# Nanobody design against ClpS

The target was the ATP-dependent Clp protease adapter protein ClpS from Planctomycetota.

Target sequence: MESGPTPRRRATTKPEDVAPKRQPPYAVVLFNDDEHSFLYVVETLMKVFGYPLEKSYALTLQVHNDGKGIVWSGVREVAELKRDQIRSAGPDFYGPNKVDFPLRVTIEPLPG

Starting nanobody, numbered sequentially along the chain: EVQLVESGGGLVQAGGSLRLSCVASGISYNIEHMAWYRQPPGNERDWVATIFGDSTLYADSVKGRFTVSRDNAKNTLYLQMNSLEPEDTATYYCWDLKRNIWGQGTLVTVSS

Predicted starting complex, target first:
Amino acid sequence: MESGPTPRRRATTKPEDVAPKRQPPYAVVLFNDDEHSFLYVVETLMKVFGYPLEKSYALTLQVHNDGKGIVWSGVREVAELKRDQIRSAGPDFYGPNKVDFPLRVTIEPLPG
Amino acid sequence: EVQLVESGGGLVQAGGSLRLSCVASGISYNIEHMAWYRQPPGNERDWVATIFGDSTLYADSVKGRFTVSRDNAKNTLYLQMNSLEPEDTATYYCWDLKRNIWGQGTLVTVSS
């Protein structure tokens, strides 16, 4: 914080110099693990993003094959919400053993 | 080349039951990631049920009434449909998600 501004009559503002602030889009990046079932990940994407089965499966397969994948992108505050929703999806009961820790997911700014 | 062929559709009264079959042919593989969809007259295809290995997931509209299963020895996917309602009237399709292959469909008509 700048200290002690002198009393100034008026700050210079040029409307054409004040461009709208463009925030970069943020990616929600999901990481593969060998603990959560395929169906758990598919179901989580369907619930969190409202994606149809076919898109959710394609993203899950990409994450499985590539080790990670972008599952959503957009404004930062929504990306943060979606990350938190993925992490809060609950235990995975589909396999022979319960998986009681969250999926690994981050948000990252995209070049814009 | 994989082909999926649905059968078992027909006319049934409300409250009745049908079992649909989907036979996979043309290659030697397990039908591991499969789904049932349906297309009501004049509408888009809707997801019905999914089976990944031993794990299943159902659309809310059919939960408790429909059961998906498979017989790996016969390369056959089944959909047991109980307590049928007129709203279940549709052409039913099976879908191999890994290979992105659809069957030709089998018509189910549920009369009042």
């Amino acid at each position: 914080m700048e200290s002690g501004p002198t009393p100034r009559r008026r700050a210079t503002t040029k409307p054409e110099d004040v461009a709208p602030k463009r925030q970069p889009p943020y990616a929600v990046v999901l990481f593969n693990d060998d603990e959560h079932s395929f169906l758990y990940v598919v179901e989580t994407l369907m619930k969190v993003f409202g994606y149809p089965l076919e898109k959710s499966y394609a993203l899950t397969l990409q994450v499985h094959n590539d080790g990670k994948g972008i599952v959503w992108s957009g404004v930062r505050e929504v990306a943060e919400l979606k990350r938190d929703q993925i992490r809060s999806a609950g235990p995975d009961f589909y396999g022979p053993n319960k998986v009681d820790f969250p999926l690994r997911v981050t948000i990252e700014p995209l070049p814009g | 080349e994989v082909q999926l062929v649905e059968s078992g559709g027909g006319l049934v009264q409300a409250g009745g039951s049908l079992r649909l079959s989907c036979v996979a042919s043309g290659i030697s593989y397990n039908i591991e990631h499969m789904a049932w969809y349906r297309q009501p007259p004049g509408n888009e295809r809707d997801w019905v049920a999914t089976i990944f290995g031993d794990s299943t997931l159902y659309a809310d509209s059919v939960k408790g009434r429909f059961t998906v299963s498979r017989d790996n020895a016969k390369n056959t996917l089944y959909l047991q449909m109980n307590s049928l309602e007129p709203e279940d009237t549709a052409t039913y399709y099976c879908w191999d998600l890994k290979r992105n292959i659809w069957g030709q469909g089998t018509l189910v008509t549920v009369s009042s």

All structures and outcomes here came from computational prediction, and none was tested experimentally.

## 1. Phe52→Leu + Leu97→His

In the starting binder, the first baseline, Phe52 of CDR2 packed against the target's Phe38, Leu39, Val42 and Tyr57, and Leu97 of CDR3 lay against its Leu53 and Tyr57. The variant was predicted to perform far worse than the baseline. No reliable pose emerged. Leucine kept position 52 nonpolar, so polar histidine on a hydrophobic patch was the likelier problem, though the changes were not separated.

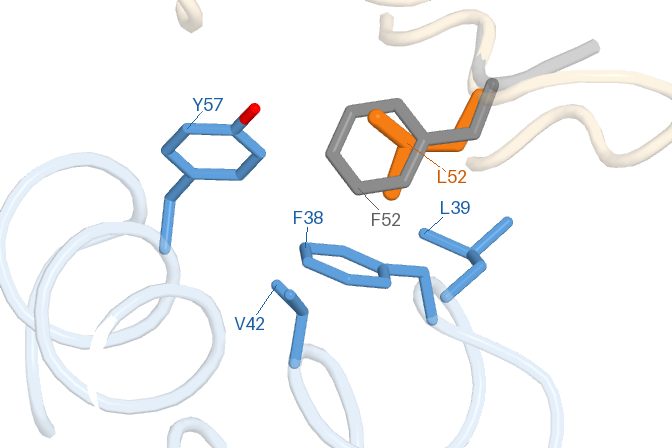
Phe52→Leu laid onto the baseline pose near target Phe38, Leu39, Val42 and Tyr57, with the old side chain gray, the new one orange and target residues blue. Throughout, dashed lines are the polar contacts of just the one model drawn; the description keeps to bonds found in a majority of the models.

## 2. Thr56→Asp + Leu57→His

In CDR2, the binder's Thr56 only grazed target Leu39 and Tyr94, while its Leu57 rested on Leu39 and Glu43. Calculations indicated that the pair strongly disfavored complex formation. The binder found no dependable placement. Losing leucine's nonpolar surface, or adding a negative charge near the acidic Glu43, could have been responsible.

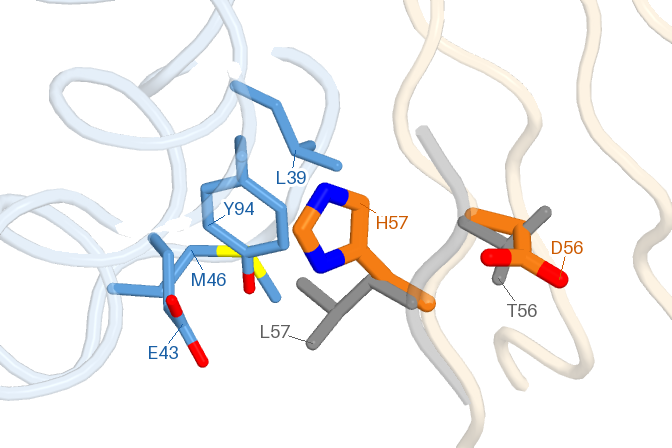
Thr56→Asp + Leu57→His overlaid on the baseline pose, with target Leu39, Glu43, Met46 and Tyr94.

## 3. Thr50→Ser + Thr56→Pro

Both CDR2 threonines made only glancing contact, Thr50 with target Leu39 and Leu53, and Thr56 with Leu39 and Tyr94. The variant's predicted grip loosened sharply, and its position became uncertain. Such light contacts hardly explained the loss. Proline restricts the backbone and lacks an amide hydrogen, so it may have distorted the loop.

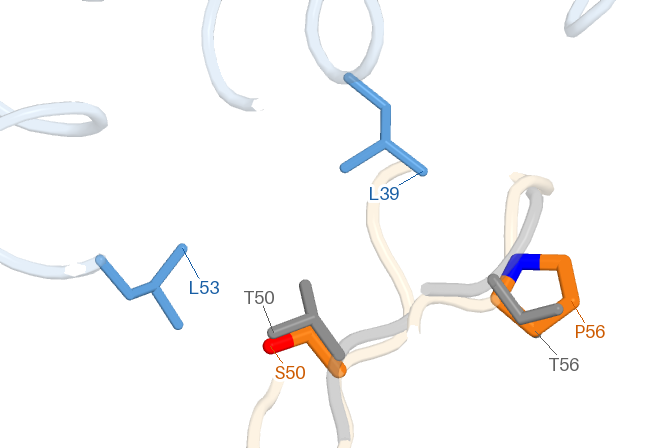
Thr50→Ser + Thr56→Pro superposed on the baseline pose, beside target Leu39 and Leu53.

## 4. Leu57→Lys + Leu97→Arg

The binder's Leu57 touched target Leu39 and Glu43, and its Leu97 touched Leu53 and Tyr57. The changes left the modelled hold much looser than the baseline's, with no credible complex. Lysine could in principle have paired with Glu43, but placing charges on two largely nonpolar contacts probably cost more than a salt bridge could return.

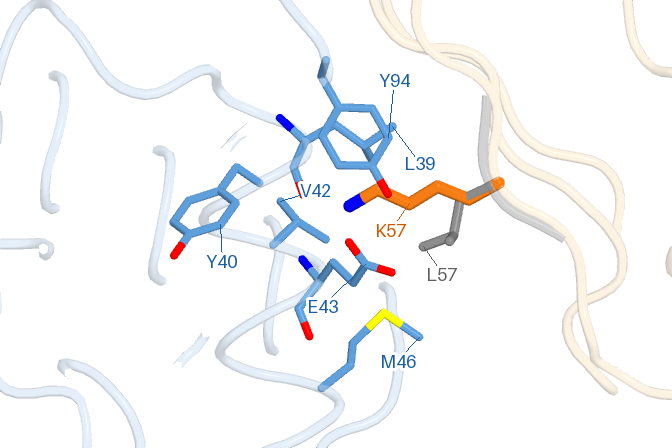
Leu57→Lys on the baseline pose, among target residues including Leu39, Val42 and Glu43.

## 5. Ser55→Phe + Leu97→Ser

Ser55 in the binder's CDR2 sat against target Tyr94 and hydrogen-bonded to its backbone, while binder Leu97 covered Leu53 and Tyr57. The predicted effect on binding was highly unfavorable, and docking was unresolved. Phenylalanine may have crowded the target loop, and serine was probably too small and polar to replace leucine.

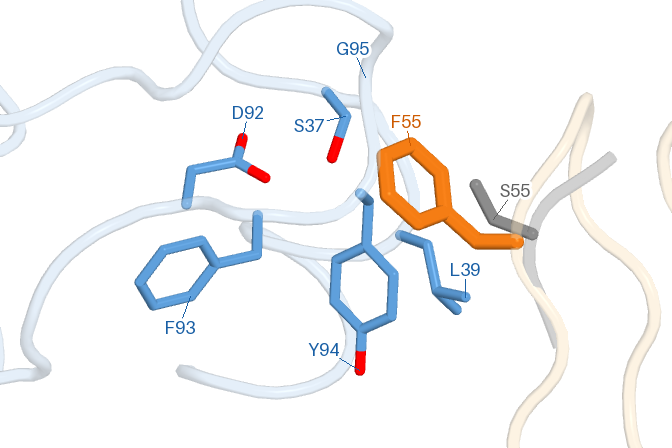
Ser55→Phe overlaid on the baseline pose, near target Leu39 and the loop from Asp92 to Gly95.

## 6. Phe52→Ile + Ser55→Gly

The binder's Phe52 met target Phe38, Leu39, Val42 and Tyr57, and its Ser55 bonded to the Tyr94 backbone. This variant was predicted to perform on par with the baseline and was not kept.

Ile52 retained those partners except Val42. Gly55 lost the hydrogen bond and merely brushed Leu39 and Tyr94, while binder Thr50 settled against target Leu53. That gain may have offset the losses. Neither the ring at 52 nor the hydroxyl at 55 appeared essential.

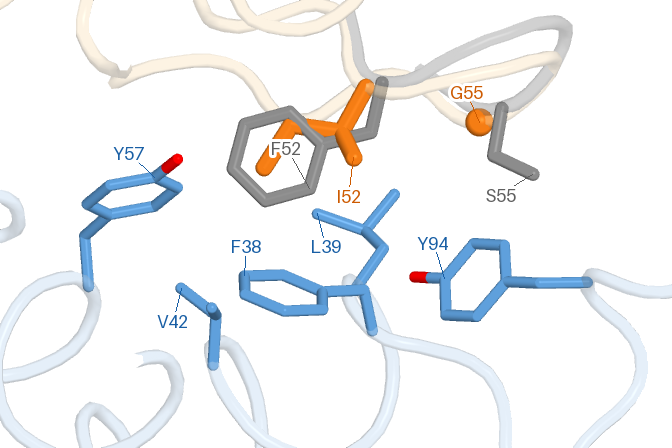
Phe52→Ile + Ser55→Gly with target Phe38, Leu39, Val42, Tyr57 and Tyr94.

## 7. Phe52→Asp + Leu97→Ile

The binder's Phe52 lay on target Phe38, Leu39 and Val42, and shared Tyr57 with binder Leu97, which also reached Leu53. Calculations indicated that the changes heavily disfavored the complex. No trustworthy pose remained. Burying aspartate among nonpolar side chains was probably costly, although isoleucine's different shape could also have contributed.

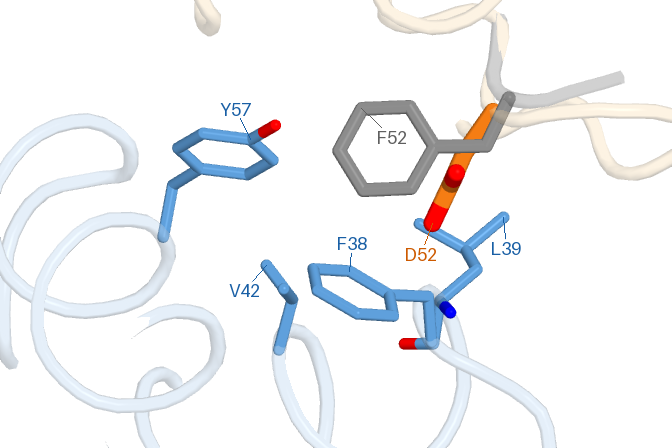
Phe52→Asp superposed on the baseline pose, facing target Phe38, Leu39, Val42 and Tyr57.

## 8. Phe52→Val + Arg99→Lys

The binder's Phe52 spanned target Phe38, Leu39, Val42 and Tyr57, whereas Arg99 in CDR3 had no lasting contact. The variant's predicted grip tightened, and it became the baseline.

Val52 touched only Phe38 and Leu39, and Lys99 also lacked a steady partner, so added contacts at these positions did not account for the gain. Compact valine may have let CDR2 sit more comfortably, but neither change could be credited alone.

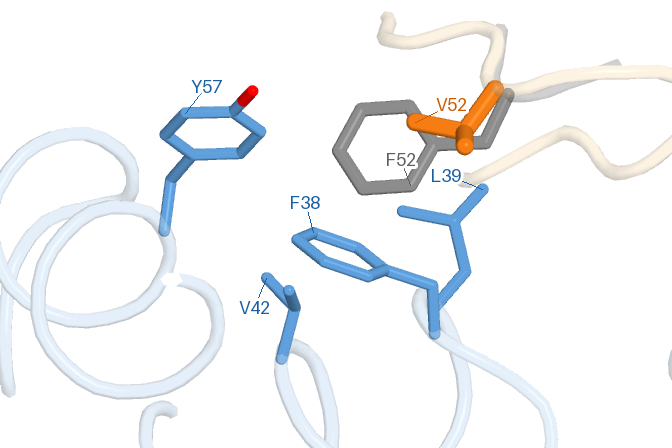
Phe52→Val beside target Phe38, Leu39, Val42 and Tyr57.

## 9. Thr50→Val + Leu97→Tyr

The binder's Thr50 skimmed target Leu39 and Leu53, and its Leu97 pressed on Leu53 and Tyr57. The pair left the computed hold far looser than the new baseline's, without a well-defined complex. Valine is close to threonine in shape, which made the bulky tyrosine the more plausible, though unproven, cause.

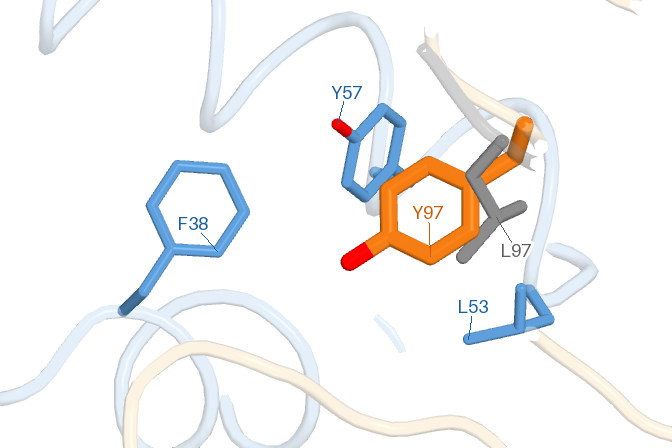
Leu97→Tyr on the baseline pose, with target Phe38, Leu53 and Tyr57.

## 10. Leu57→Tyr + Lys98→Gln

In this baseline, the binder's Leu57 leaned on target Glu43, and Lys98 of CDR3 made faint contact with target Tyr57. The effect on binding was predicted to be very unfavorable. The model could not place the binder reliably. A rigid ring may have fitted poorly against the helix carrying Glu43, though the loss of lysine's charge was another possibility.

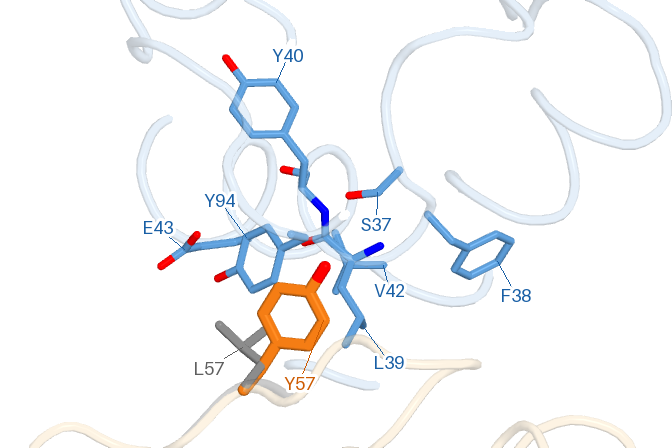
Leu57→Tyr overlaid on the baseline pose, near target Leu39, Tyr40, Glu43 and Tyr94.

## 11. Ser55→Tyr + Lys98→Ala

The binder's Ser55 nestled against target Leu39 and Tyr94, with its Lys98 just reaching Tyr57. The variant performed far worse than the baseline in the prediction and had no settled pose. Together with trial 5, this suggested little room for a ring at 55, although both trials included a second change.

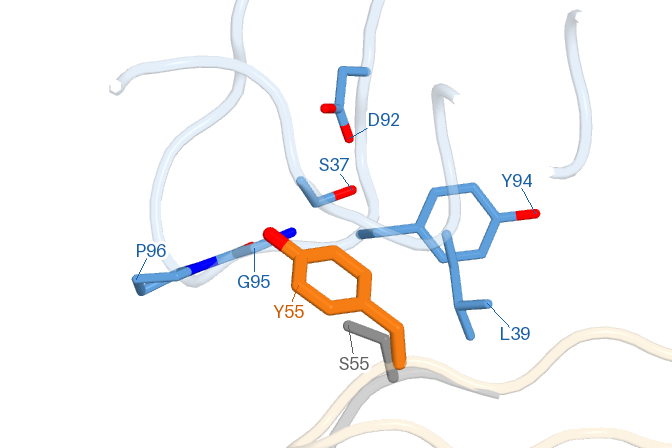
Ser55→Tyr superposed on the baseline pose, by target Leu39, Asp92, Tyr94 and Pro96.

## 12. Trp95→Asn + Leu97→Tyr

In the binder's CDR3, Trp95 lay against target Glu54, and Leu97 against Leu53 and Tyr57. Calculations indicated that the pair strongly disfavored association, leaving the orientation undetermined. Asparagine probably could not replace tryptophan's broad surface. However, tyrosine at 97 had already accompanied a large loss, so the importance of Trp95 stayed uncertain.

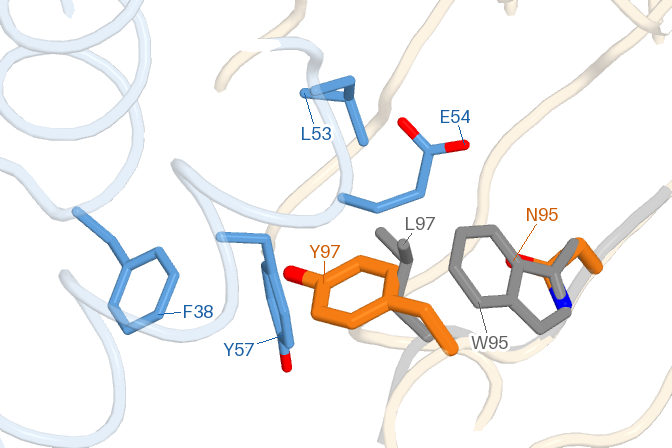
Trp95→Asn + Leu97→Tyr on the baseline pose, with target Phe38, Leu53, Glu54 and Tyr57.

## 13. Leu97→Asn

The binder's Leu97, which bridged target Leu53 and Tyr57, was changed alone. The predicted grip loosened greatly, and no convincing complex formed. Asparagine resembles leucine in size and branching but ends in a polar amide, which must give up water to be buried. The result suggested that this site needed nonpolar packing.

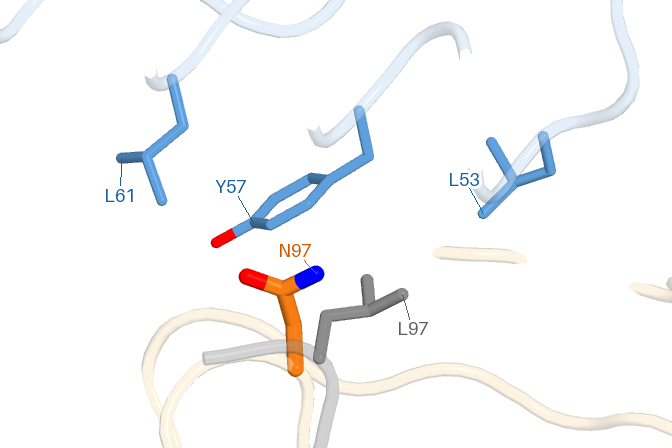
Leu97→Asn overlaid on the baseline pose, near target Leu53, Tyr57 and Leu61.

## 14. Ile31→Leu

Ile31 in the binder's CDR1 had no persistent contact with the target. The change left the predicted hold tighter than the baseline's, and it was carried forward with Val52 and Lys99.

Leu31 made no stable contact either, so the contacts offered no explanation. Moving the branch away from the backbone may have helped CDR1 position the nearby His33.

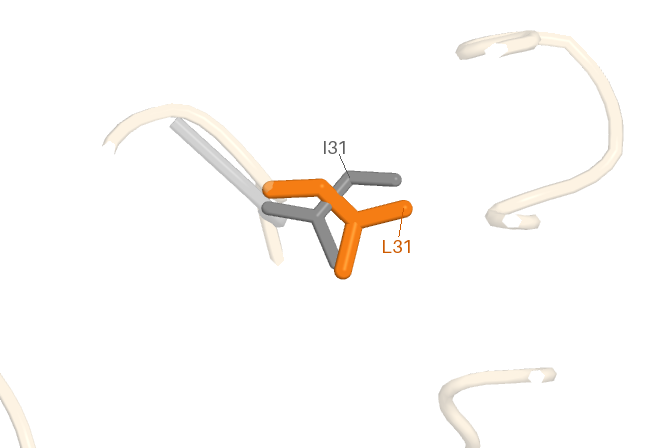
Ile31→Leu, with no target residue close enough to be drawn.

## 15. Leu57→Tyr

The binder's Leu57 still rested on target Glu43, and this time Lys98 was left intact. The computed effect on binding was again strongly unfavorable, with no reliable placement. Tyrosine alone therefore sufficed for a loss like that in trial 10. Its longer, flat side chain probably could not fit where leucine met the target helix.

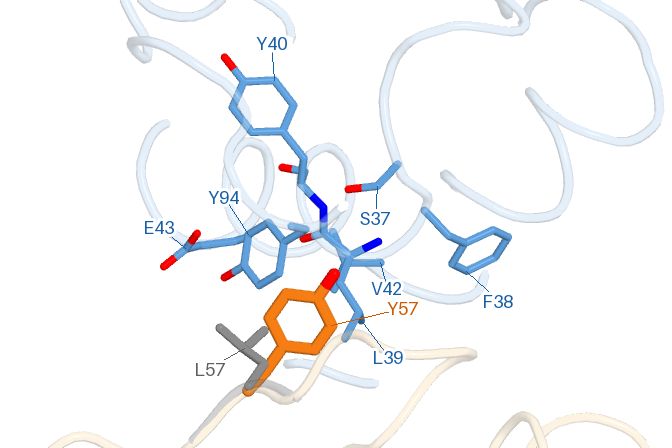
Leu57→Tyr superposed on the baseline pose, among target residues including Leu39, Val42, Glu43 and Tyr94.

## 16. Leu97→Ile

The binder's Leu97 contacted both Leu53 and Tyr57 of the target. The isoleucine variant was predicted to perform far worse than the baseline.

It still docked, but Ile97 touched only Tyr57. Isoleucine is as large and about as hydrophobic as leucine, so its branch nearer the backbone probably kept it from reaching Leu53. This change may thus have contributed to the loss in trial 7.

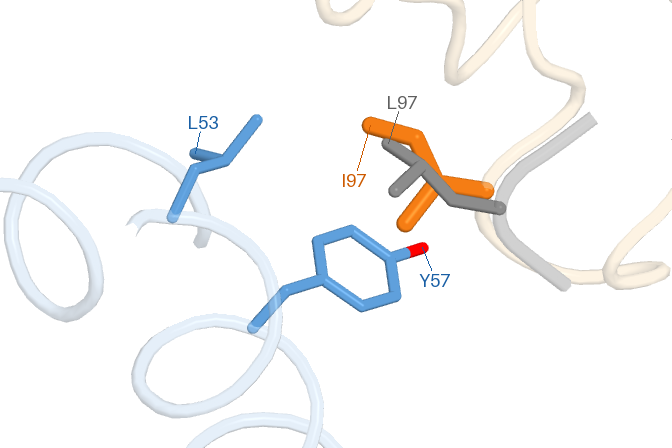
Leu97→Ile with target Leu53 and Tyr57.

## 17. His33→Phe

His33 in the binder's CDR1 packed against target Phe38 and Tyr57 and hydrogen-bonded to Tyr57. Calculations indicated that the change greatly disfavored complex formation, and the pose became unreliable. Phenylalanine kept a ring but was larger and lacked the nitrogens for that bond, so lost bonding, crowding or both were likely responsible.

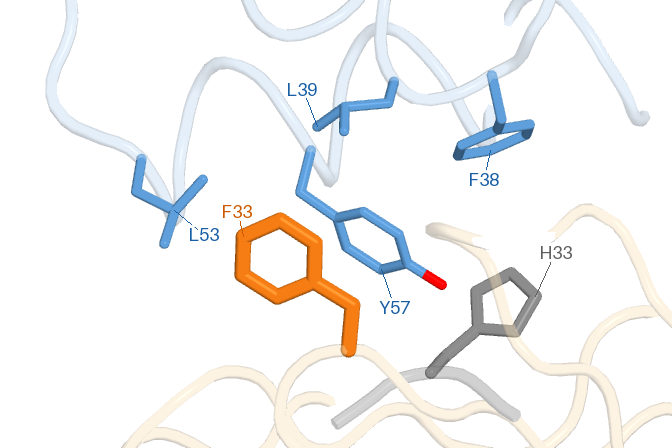
His33→Phe beside target Phe38, Leu39, Leu53 and Tyr57.

## Final design and what the target favors

The best design came from trial 14 and carried Ile31→Leu + Phe52→Val + Arg99→Lys. It was predicted to bind far better than the starting nanobody, with a well-defined interface.

Final sequence: EVQLVESGGGLVQAGGSLRLSCVASGISYNLEHMAWYRQPPGNERDWVATIVGDSTLYADSVKGRFTVSRDNAKNTLYLQMNSLEPEDTATYYCWDLKKNIWGQGTLVTVSS

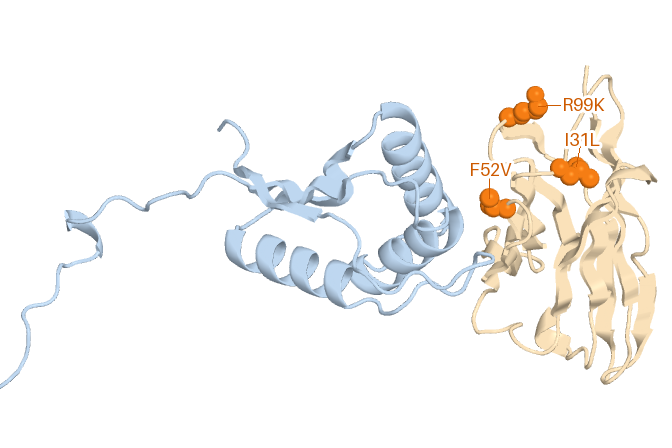
The final complex, with the target pale blue, the binder pale orange and the side chains changed from the start as orange spheres.

The predictions favored close-fitting side chains on the target's largely nonpolar helical surface. The clearest preferences, each supported by single changes, were for binder Leu97 on target Leu53 and Tyr57, His33 on Phe38 and Tyr57 with its hydrogen bond, and Leu57 on Glu43. Paired changes suggested a compact nonpolar residue at binder position 52, facing Phe38 and Leu39, and a small one at 55, where serine bonded to the Tyr94 backbone.

The binder's Trp95 and framework Tyr37 met target Glu54, the latter through a hydrogen bond, and framework Trp47 covered Met46 and Leu53. None of these was tested alone. Leucine was favored over isoleucine at 31, outside the direct contacts.

The predictions argued against asparagine or even isoleucine at binder position 97, tyrosine at 57 and phenylalanine at 33. Less certainly, they disfavored charges at 52, 57 or 97, rings at 55 or 97, and aspartate or proline at 56.